# Mutating a nanobody against GspS

The target is GspS, a pilot lipoprotein of the type II secretion system in Enterobacterales.

Target sequence: MRKNAWLFPLLLLVGCQQTVNKAPVPTASEQIKQLSALVAGSHYLQQQCKMNDIPDEDILLETALNSARNRGWDTTVPAYQVLAEQSQFRYNAILMDEGRENAAECSHLQLLLIDFLPAVRSNKGRL

Starting nanobody sequence: QVQLVESGGGLVQPGRSLRLSCAASGYLLSNYRVAWYRQAPGKQRELVASIRILGKTNYADSVKGRFTISRDNGKNTVYLQMNSLKPEDTAVYYCNVVGPDYWGQGTQVTVSS

The predicted pose of the binder on its target:
Amino acid sequence: MRKNAWLFPLLLLVGCQQTVNKAPVPTASEQIKQLSALVAGSHYLQQQCKMNDIPDEDILLETALNSARNRGWDTTVPAYQVLAEQSQFRYNAILMDEGRENAAECSHLQLLLIDFLPAVRSNKGRL
Amino acid sequence: QVQLVESGGGLVQPGRSLRLSCAASGYLLSNYRVAWYRQAPGKQRELVASIRILGKTNYADSVKGRFTISRDNGKNTVYLQMNSLKPEDTAVYYCNVVGPDYWGQGTQVTVSS
Repeated sequence: MRKNAWLFPLLLLVGCQQTVNKAPVPTASEQIKQLSALVAGSHYLQQQCKMNDIPDEDILLETALNSARNRGWDTTVPAYQVLAEQSQFRYNAILMDEGRENAAECSHLQLLLIDFLPAVRSNKGRL
Repeated sequence: QVQLVESGGGLVQPGRSLRLSCAASGYLLSNYRVAWYRQAPGKQRELVASIRILGKTNYADSVKGRFTISRDNGKNTVYLQMNSLKPEDTAVYYCNVVGPDYWGQGTQVTVSS
């Protein structure tokens, strides 16, 4: 059965998307804050919440960088040199603030990272 | 302009060594896993070695103990030190930046008497 031309108007409901402008690209500093928080939180889940399906920090960093590129962010700028260091700093801050094996923080981070963790798990086991 | 350039290939006798370099311009290798692959004529391309962002390495069984991958972030370069070369190591060697999937043009290594 052939599709008719009226299906095209449904695809052209772009104007009915409430004319929402694409969100502005965050500054590189804001990008690093977001990415390092994702990495640090995932690291805490892996180490302190014993979630063995979460890979080590190398894979967490790689996944965060892939996510940044998929969002159209430029990961080649110098600000990105500090990502690994900032991620470790934030992980240590979670340890200082919440302590080791904090069940409430484990539950909280699982909710906060609900959209990031699938990408982390799918990247597990790659070279 | 983003570029990835391999160098250091050549013709050497069995048992000798070569050091391959993979240098990037236009972006920083320090944020990526980098891999060396090789492809001999008529064969499928195969992984030789890789190095992760934080320095963990992985090697094909055929090169373990003979080849060493390393990274110098100050020079924005990844190296493959190839010792005790054998005729079966003859191939074009390629550098790959994992993630964005950037490839260099390759460098020829030929191990022959």

The target site is mainly helical. An acidic stretch (Asp56, Glu57, Asp58, Glu62) lies beside hydrophobic Leu61 and Leu65, followed by Asn66 and Arg69. Thr75 to Glu85 and the tail, Gly125 to Leu127, complete it.

Numbering is sequential along each chain, not by antibody convention. All structures and binding effects are computed, not measured. Each design is made from the running best, initially the starting nanobody, and compared with it.

## Y32I/R52L/I53G

Assess whether Y32I/R52L/I53G damages binding.

Prediction: It does; binding suffers. Originally, binder Tyr32 hydrogen-bonds to target Thr75, binder Arg52 forms a salt bridge with target Asp56, and binder Ile53 packs against target Leu61. The replacements lack the groups that make these contacts, and no reliable placement emerges.

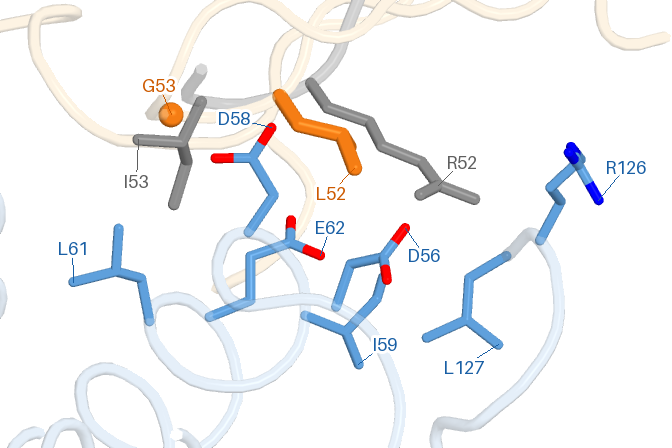
R52L and I53G near target Asp56, Asp58 and Leu61, with old side chains gray, new ones orange and target residues blue. The close-ups each come from a single predicted structure, whose polar contacts are dashed; the description keeps to bonds found in a majority of the models.

## Y32T/R33V/I53L

What's Y32T/R33V/I53L likely to do to binding?

Prediction: Likely diminish it. Binder Arg33 pairs with target Glu62 and hydrogen-bonds to the tail's backbone. Valine's side chain can do neither, a plausible cost, though the uncertain model cannot separate the mutations.

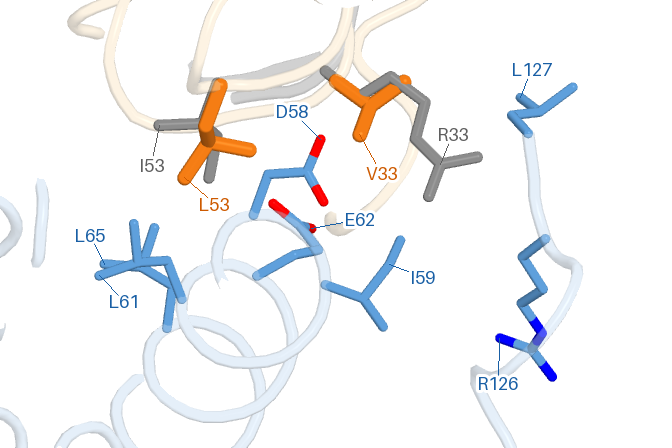
R33V and I53L near target Leu61, Glu62 and Leu127.

## R33K/P100Y

How does R33K/P100Y look for binding?

Prediction: Poor; binding deteriorates. Lysine keeps the charge of binder Arg33 but offers fewer hydrogen bonds, while bulky tyrosine replaces the proline resting on target Arg69. Either could matter; the new contacts are unresolved.

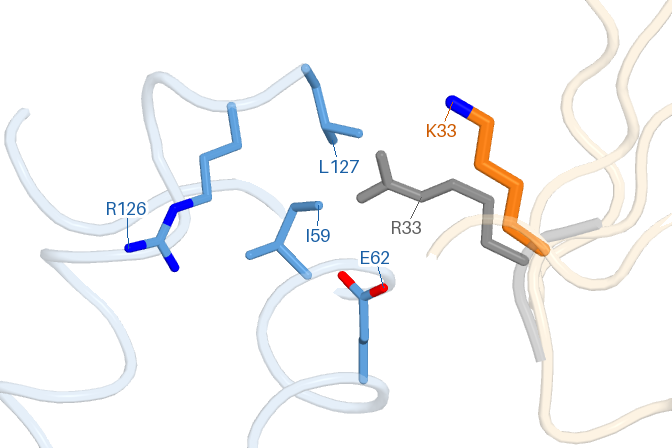
R33K near target Glu62, Arg126 and Leu127.

## R52S/K56S/G99S

Would R52S/K56S/G99S be a step backward for this binder?

Prediction: Yes, binding worsens, with no dependable pose. Binder Arg52 and Lys56 both pair with target Asp56, so two serines probably leave this acidic patch underserved. The replaced binder Gly99 only grazes the target.

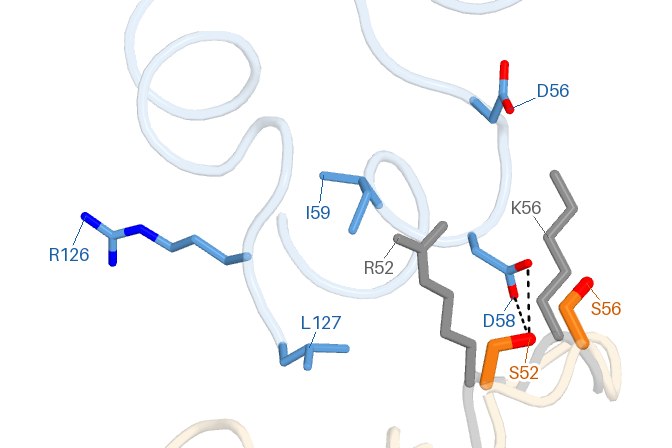
R52S and K56S near target Asp56 and Asp58.

## R33Y/R52H/I53L

Explain what R33Y/R52H/I53L does to binding.

Prediction: It impairs binding. Mostly neutral rings replace the binder arginines facing target Glu62 and Asp56, and the side chain against target Leu61 changes shape. Lost charge pairing may contribute, but the complex is too uncertain to tell.

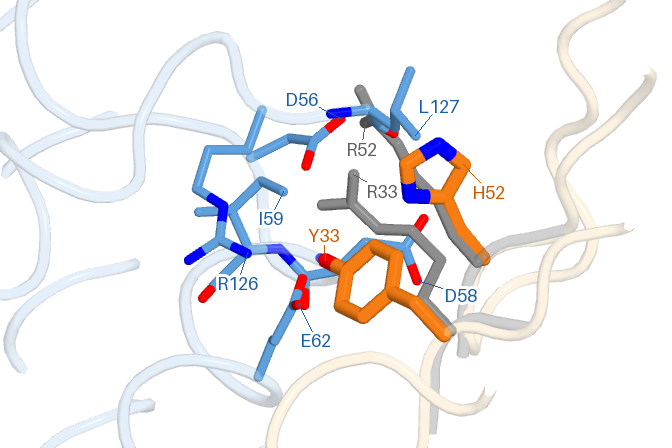
R33Y and R52H laid onto the earlier pose, near target Asp56 and Glu62.

## Y32D/R33Y/I53H

Assess whether Y32D/R33Y/I53H damages binding.

Prediction: It does; binding suffers, and the nanobody's position is unclear. It gains an acid and loses an arginine near acidic target residues, while polar histidine may suit target Leu61 less than isoleucine does.

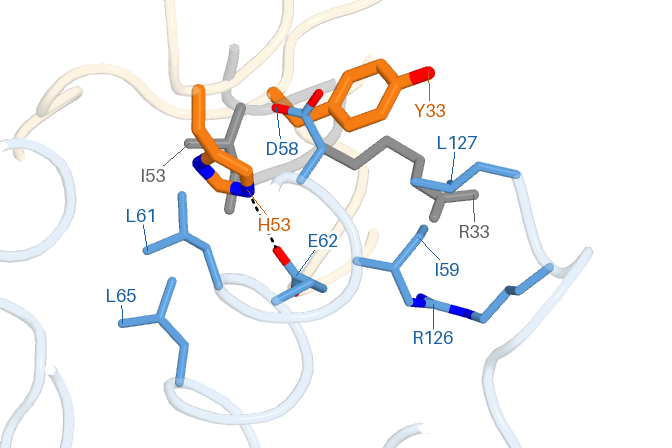
I53H and R33Y near target Leu61, Glu62 and Leu65.

## R33K/L54K

What's R33K/L54K likely to do to binding?

Prediction: Likely diminish it. Binder Leu54 nestles against target Glu57, Asp58 and Leu61. Lysine there and at 33 yields no trustworthy arrangement, suggesting that positive charge alone is insufficient.

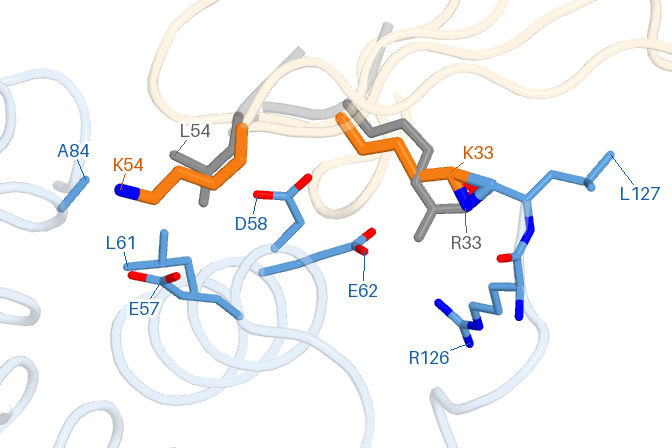
R33K and L54K near target Glu57, Asp58, Leu61 and Glu62.

## Y27R/N31G/L54I

How does Y27R/N31G/L54I look for binding?

Prediction: Poor; binding deteriorates. The mutations alter the ring against target Thr76, the asparagine bonded to target Tyr80's backbone and the leucine against target Leu61. Without a credible structure, the cause stays open, and the starting nanobody remains the running best.

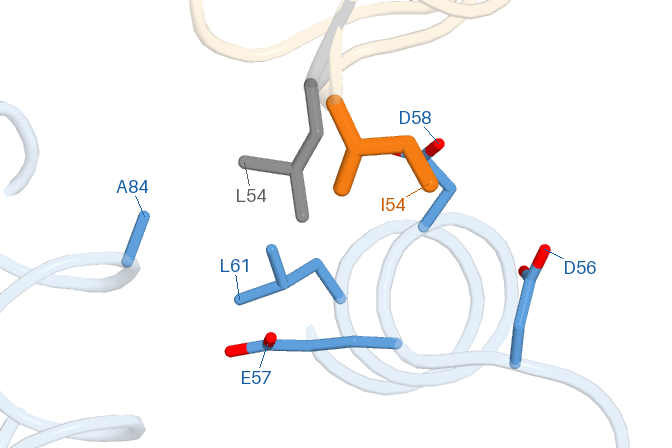
L54I laid onto the earlier pose, near target Glu57, Asp58 and Leu61.

## S30K

Would S30K be a step backward for this binder?

Prediction: No, a step forward. Binder Ser30 has no lasting contact, whereas lysine hydrogen-bonds to the backbone of target Gln81, probably thanks to its reach. This lone mutation earns the credit and joins the running best.

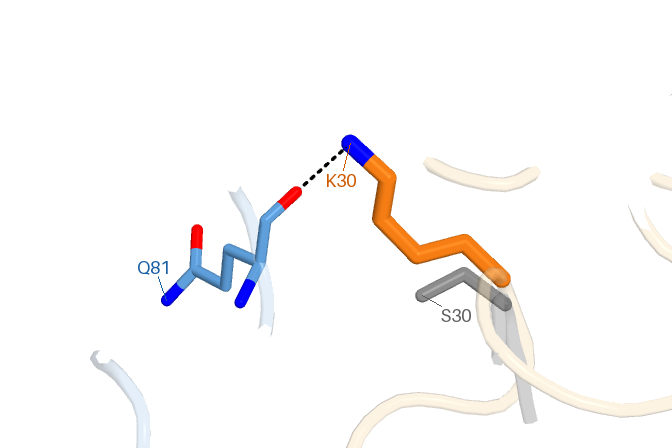
S30K beside target Gln81.

## Y27I/Y32S

Explain what Y27I/Y32S does to binding.

Prediction: It enhances binding. Yet binder Ile27 only brushes target Thr76, and binder Ser32 gives up the bond to target Thr75. Meanwhile binder Lys30 gains a salt bridge with target Glu85, so smaller side chains may let CDR1, the first binding loop, settle better. Both mutations carry forward.

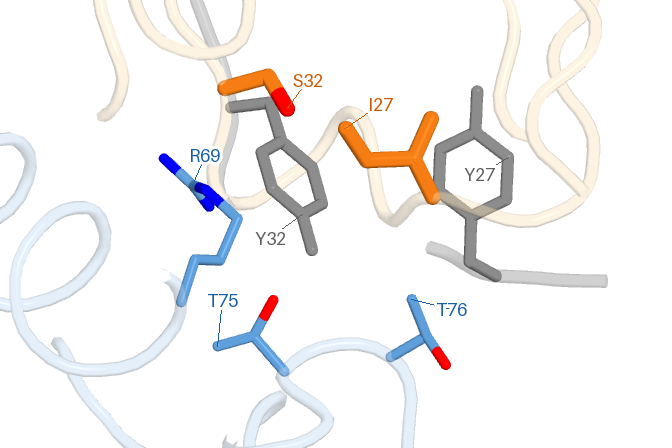
Y32S and Y27I near target Arg69, Thr75 and Thr76.

## G26F/I53P/L54I

Assess whether G26F/I53P/L54I damages binding.

Prediction: It does, severely. Binder Pro53 still meets target Leu61 but loses the backbone hydrogen bond to target Asp58, which proline cannot donate. As the nanobody shifts, its Ile54 moves to target Ala84, and its Arg33 trades target Glu62 for Asp58. Binder Phe26, like the glycine, only skims target Thr76.

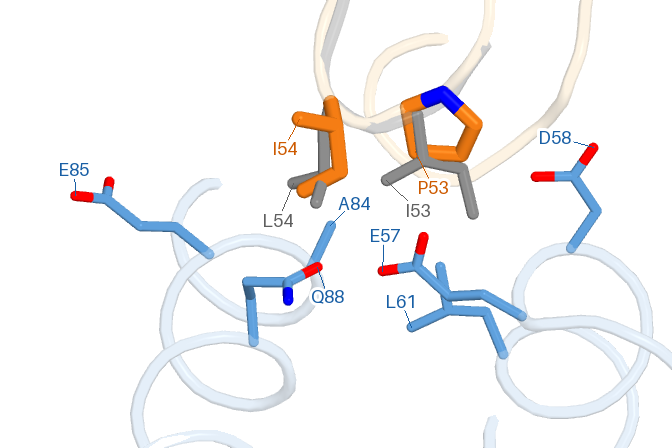
L54I and I53P near target Asp58, Leu61 and Ala84, with the old binder laid onto the new pose.

## N31D/G55A/N58F

What's N31D/G55A/N58F likely to do to binding?

Prediction: Likely diminish it. Binder Asp31 loses the bond to target Tyr80, and its backbone bonds to target Arg69 instead. Binder Phe58 gains packing on target Leu127, while binder Ala55 makes no steady contact. The gains apparently cannot offset losing binder Lys30's links to target Gln81 and Glu85 and binder Ile53's bond to target Asp58.

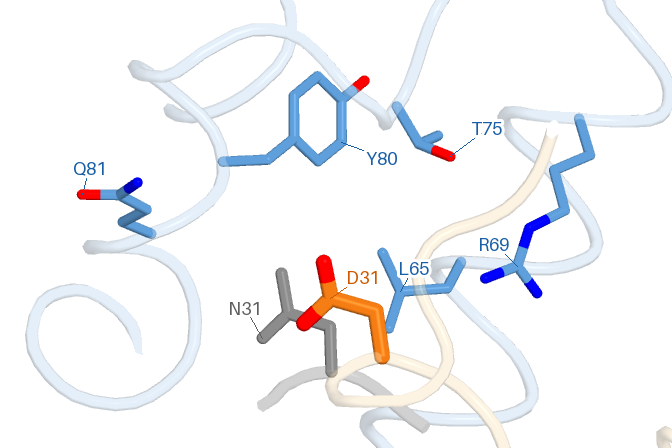
N31D near target Leu65, Arg69 and Tyr80.

## L28I/N58D/G99D

How does L28I/N58D/G99D look for binding?

Prediction: Promising: binding improves. Binder Ile28 adds target Tyr80 to its packing on Thr76 and Gln81. Binder Asp99 gains a salt bridge with target Arg126 and a backbone bond to target Arg69, while the binder's Asp58 has no steady partner. Either position's gain could explain the result, and all three mutations enter the running best.

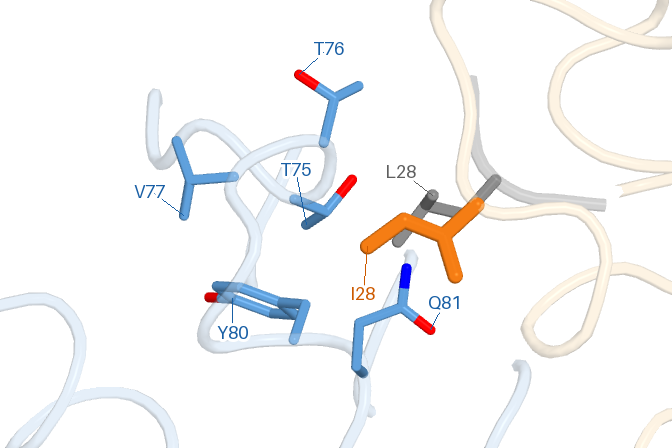
L28I near target Thr76, Tyr80 and Gln81.

## I28Q/K30Y/R33I

Would I28Q/K30Y/R33I be a step backward for this binder?

Prediction: Yes, binding worsens sharply. Binder Gln28 retains only target Thr76. Binder Tyr30 and Ile33, both uncharged, forfeit the salt bridges to target Glu85 and Glu62, and binder Asp99 and Pro100 lose their contacts too. New contacts with the target's tail seem poor compensation.

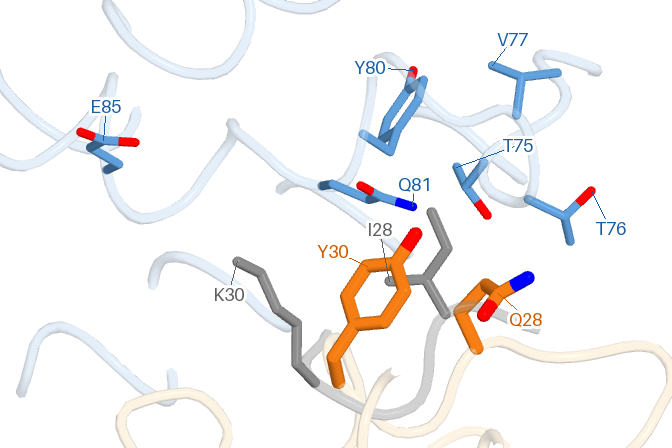
I28Q and K30Y near target Thr76, Tyr80, Gln81 and Glu85.

## G26E/I27Y/L54V

Explain what G26E/I27Y/L54V does to binding.

Prediction: It greatly impairs binding. Binder Val54, shorter than leucine, no longer packs on target Leu61. Binder Tyr27 meets target Pro78 and Gln81, perhaps displacing binder Ile28, which loses target Tyr80 and Gln81. Binder Glu26, like the glycine, hardly contacts target Thr76.

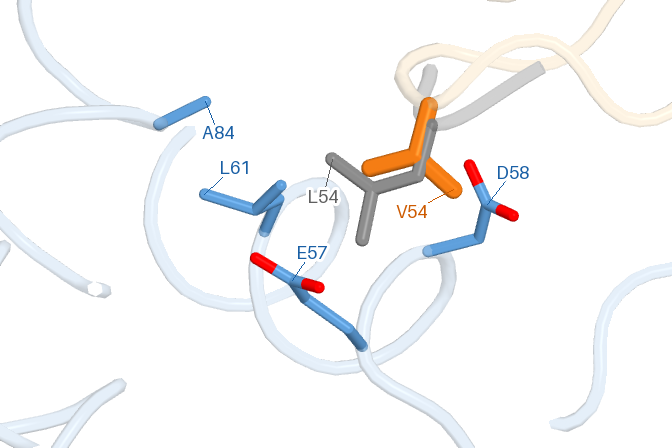
L54V near target Glu57, Asp58 and Leu61.

## G26D/R52K/D99Q

Assess whether G26D/R52K/D99Q damages binding.

Prediction: It doesn't; binding improves, and all three mutations stay. Binder Lys52 keeps its packing on target Asp58 but loses the salt bridge to target Asp56. Binder Gln99 trades target Arg69 and Arg126 for packing and a hydrogen bond with Asn66, and binder Asp26 stays peripheral. Binder Val98 now packs on target Leu127. With two salt bridges gone, the contacts do not fully explain the gain.

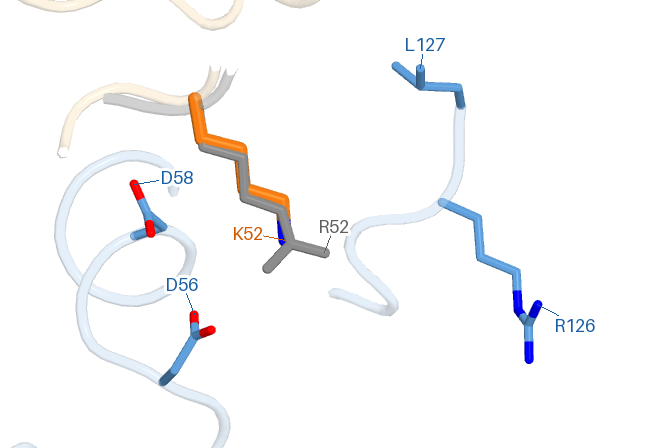
R52K near target Asp56 and Asp58.

## What the target wants

The overall best design carries G26D/Y27I/L28I/S30K/Y32S/R52K/N58D/G99Q. Its interface is confidently modelled, and its predicted binding is far better than the starting nanobody's.

Final sequence: QVQLVESGGGLVQPGRSLRLSCAASDIILKNSRVAWYRQAPGKQRELVASIKILGKTDYADSVKGRFTISRDNGKNTVYLQMNSLKPEDTAVYYCNVVQPDYWGQGTQVTVSS

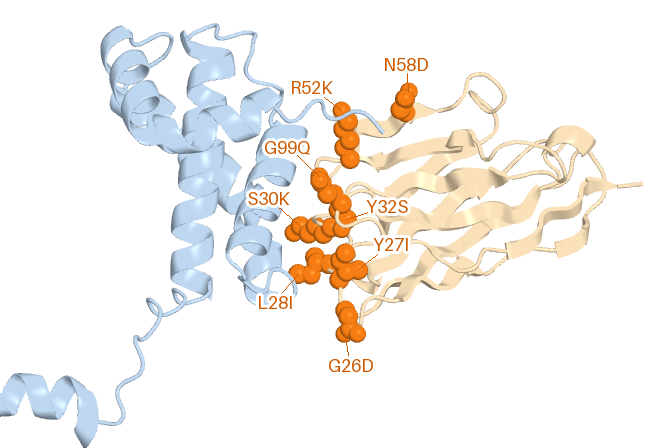
The final complex, with the target pale blue, the binder pale orange and side chains that differ from the start as orange spheres.

The predictions favor long, positive binder side chains facing the target's acids: Lys30 at Glu85, Arg33 at Glu62 and Lys56 at Asp56. Only Lys30 is tested alone.

They also favor closely fitting hydrophobic residues. Binder Ile53 and Leu54 cover target Leu61 while their backbones bond to target Asp58. Binder Ile28 meets target Tyr80 and Gln81, binder Leu47 and Val98 meet target Leu127, and binder Pro100 rests on target Arg69. Neutral amides serve at binder Asn31 and Gln99, bonding to target Tyr80's backbone and Asn66.

The predictions argue against replacing binder Arg33, Ile53 or Leu54: every design that does so fares worse, even with a similar residue, although other mutations always accompany the change. By contrast, the binder's tyrosines at 27 and 32 and its salt bridge from position 52 appear dispensable.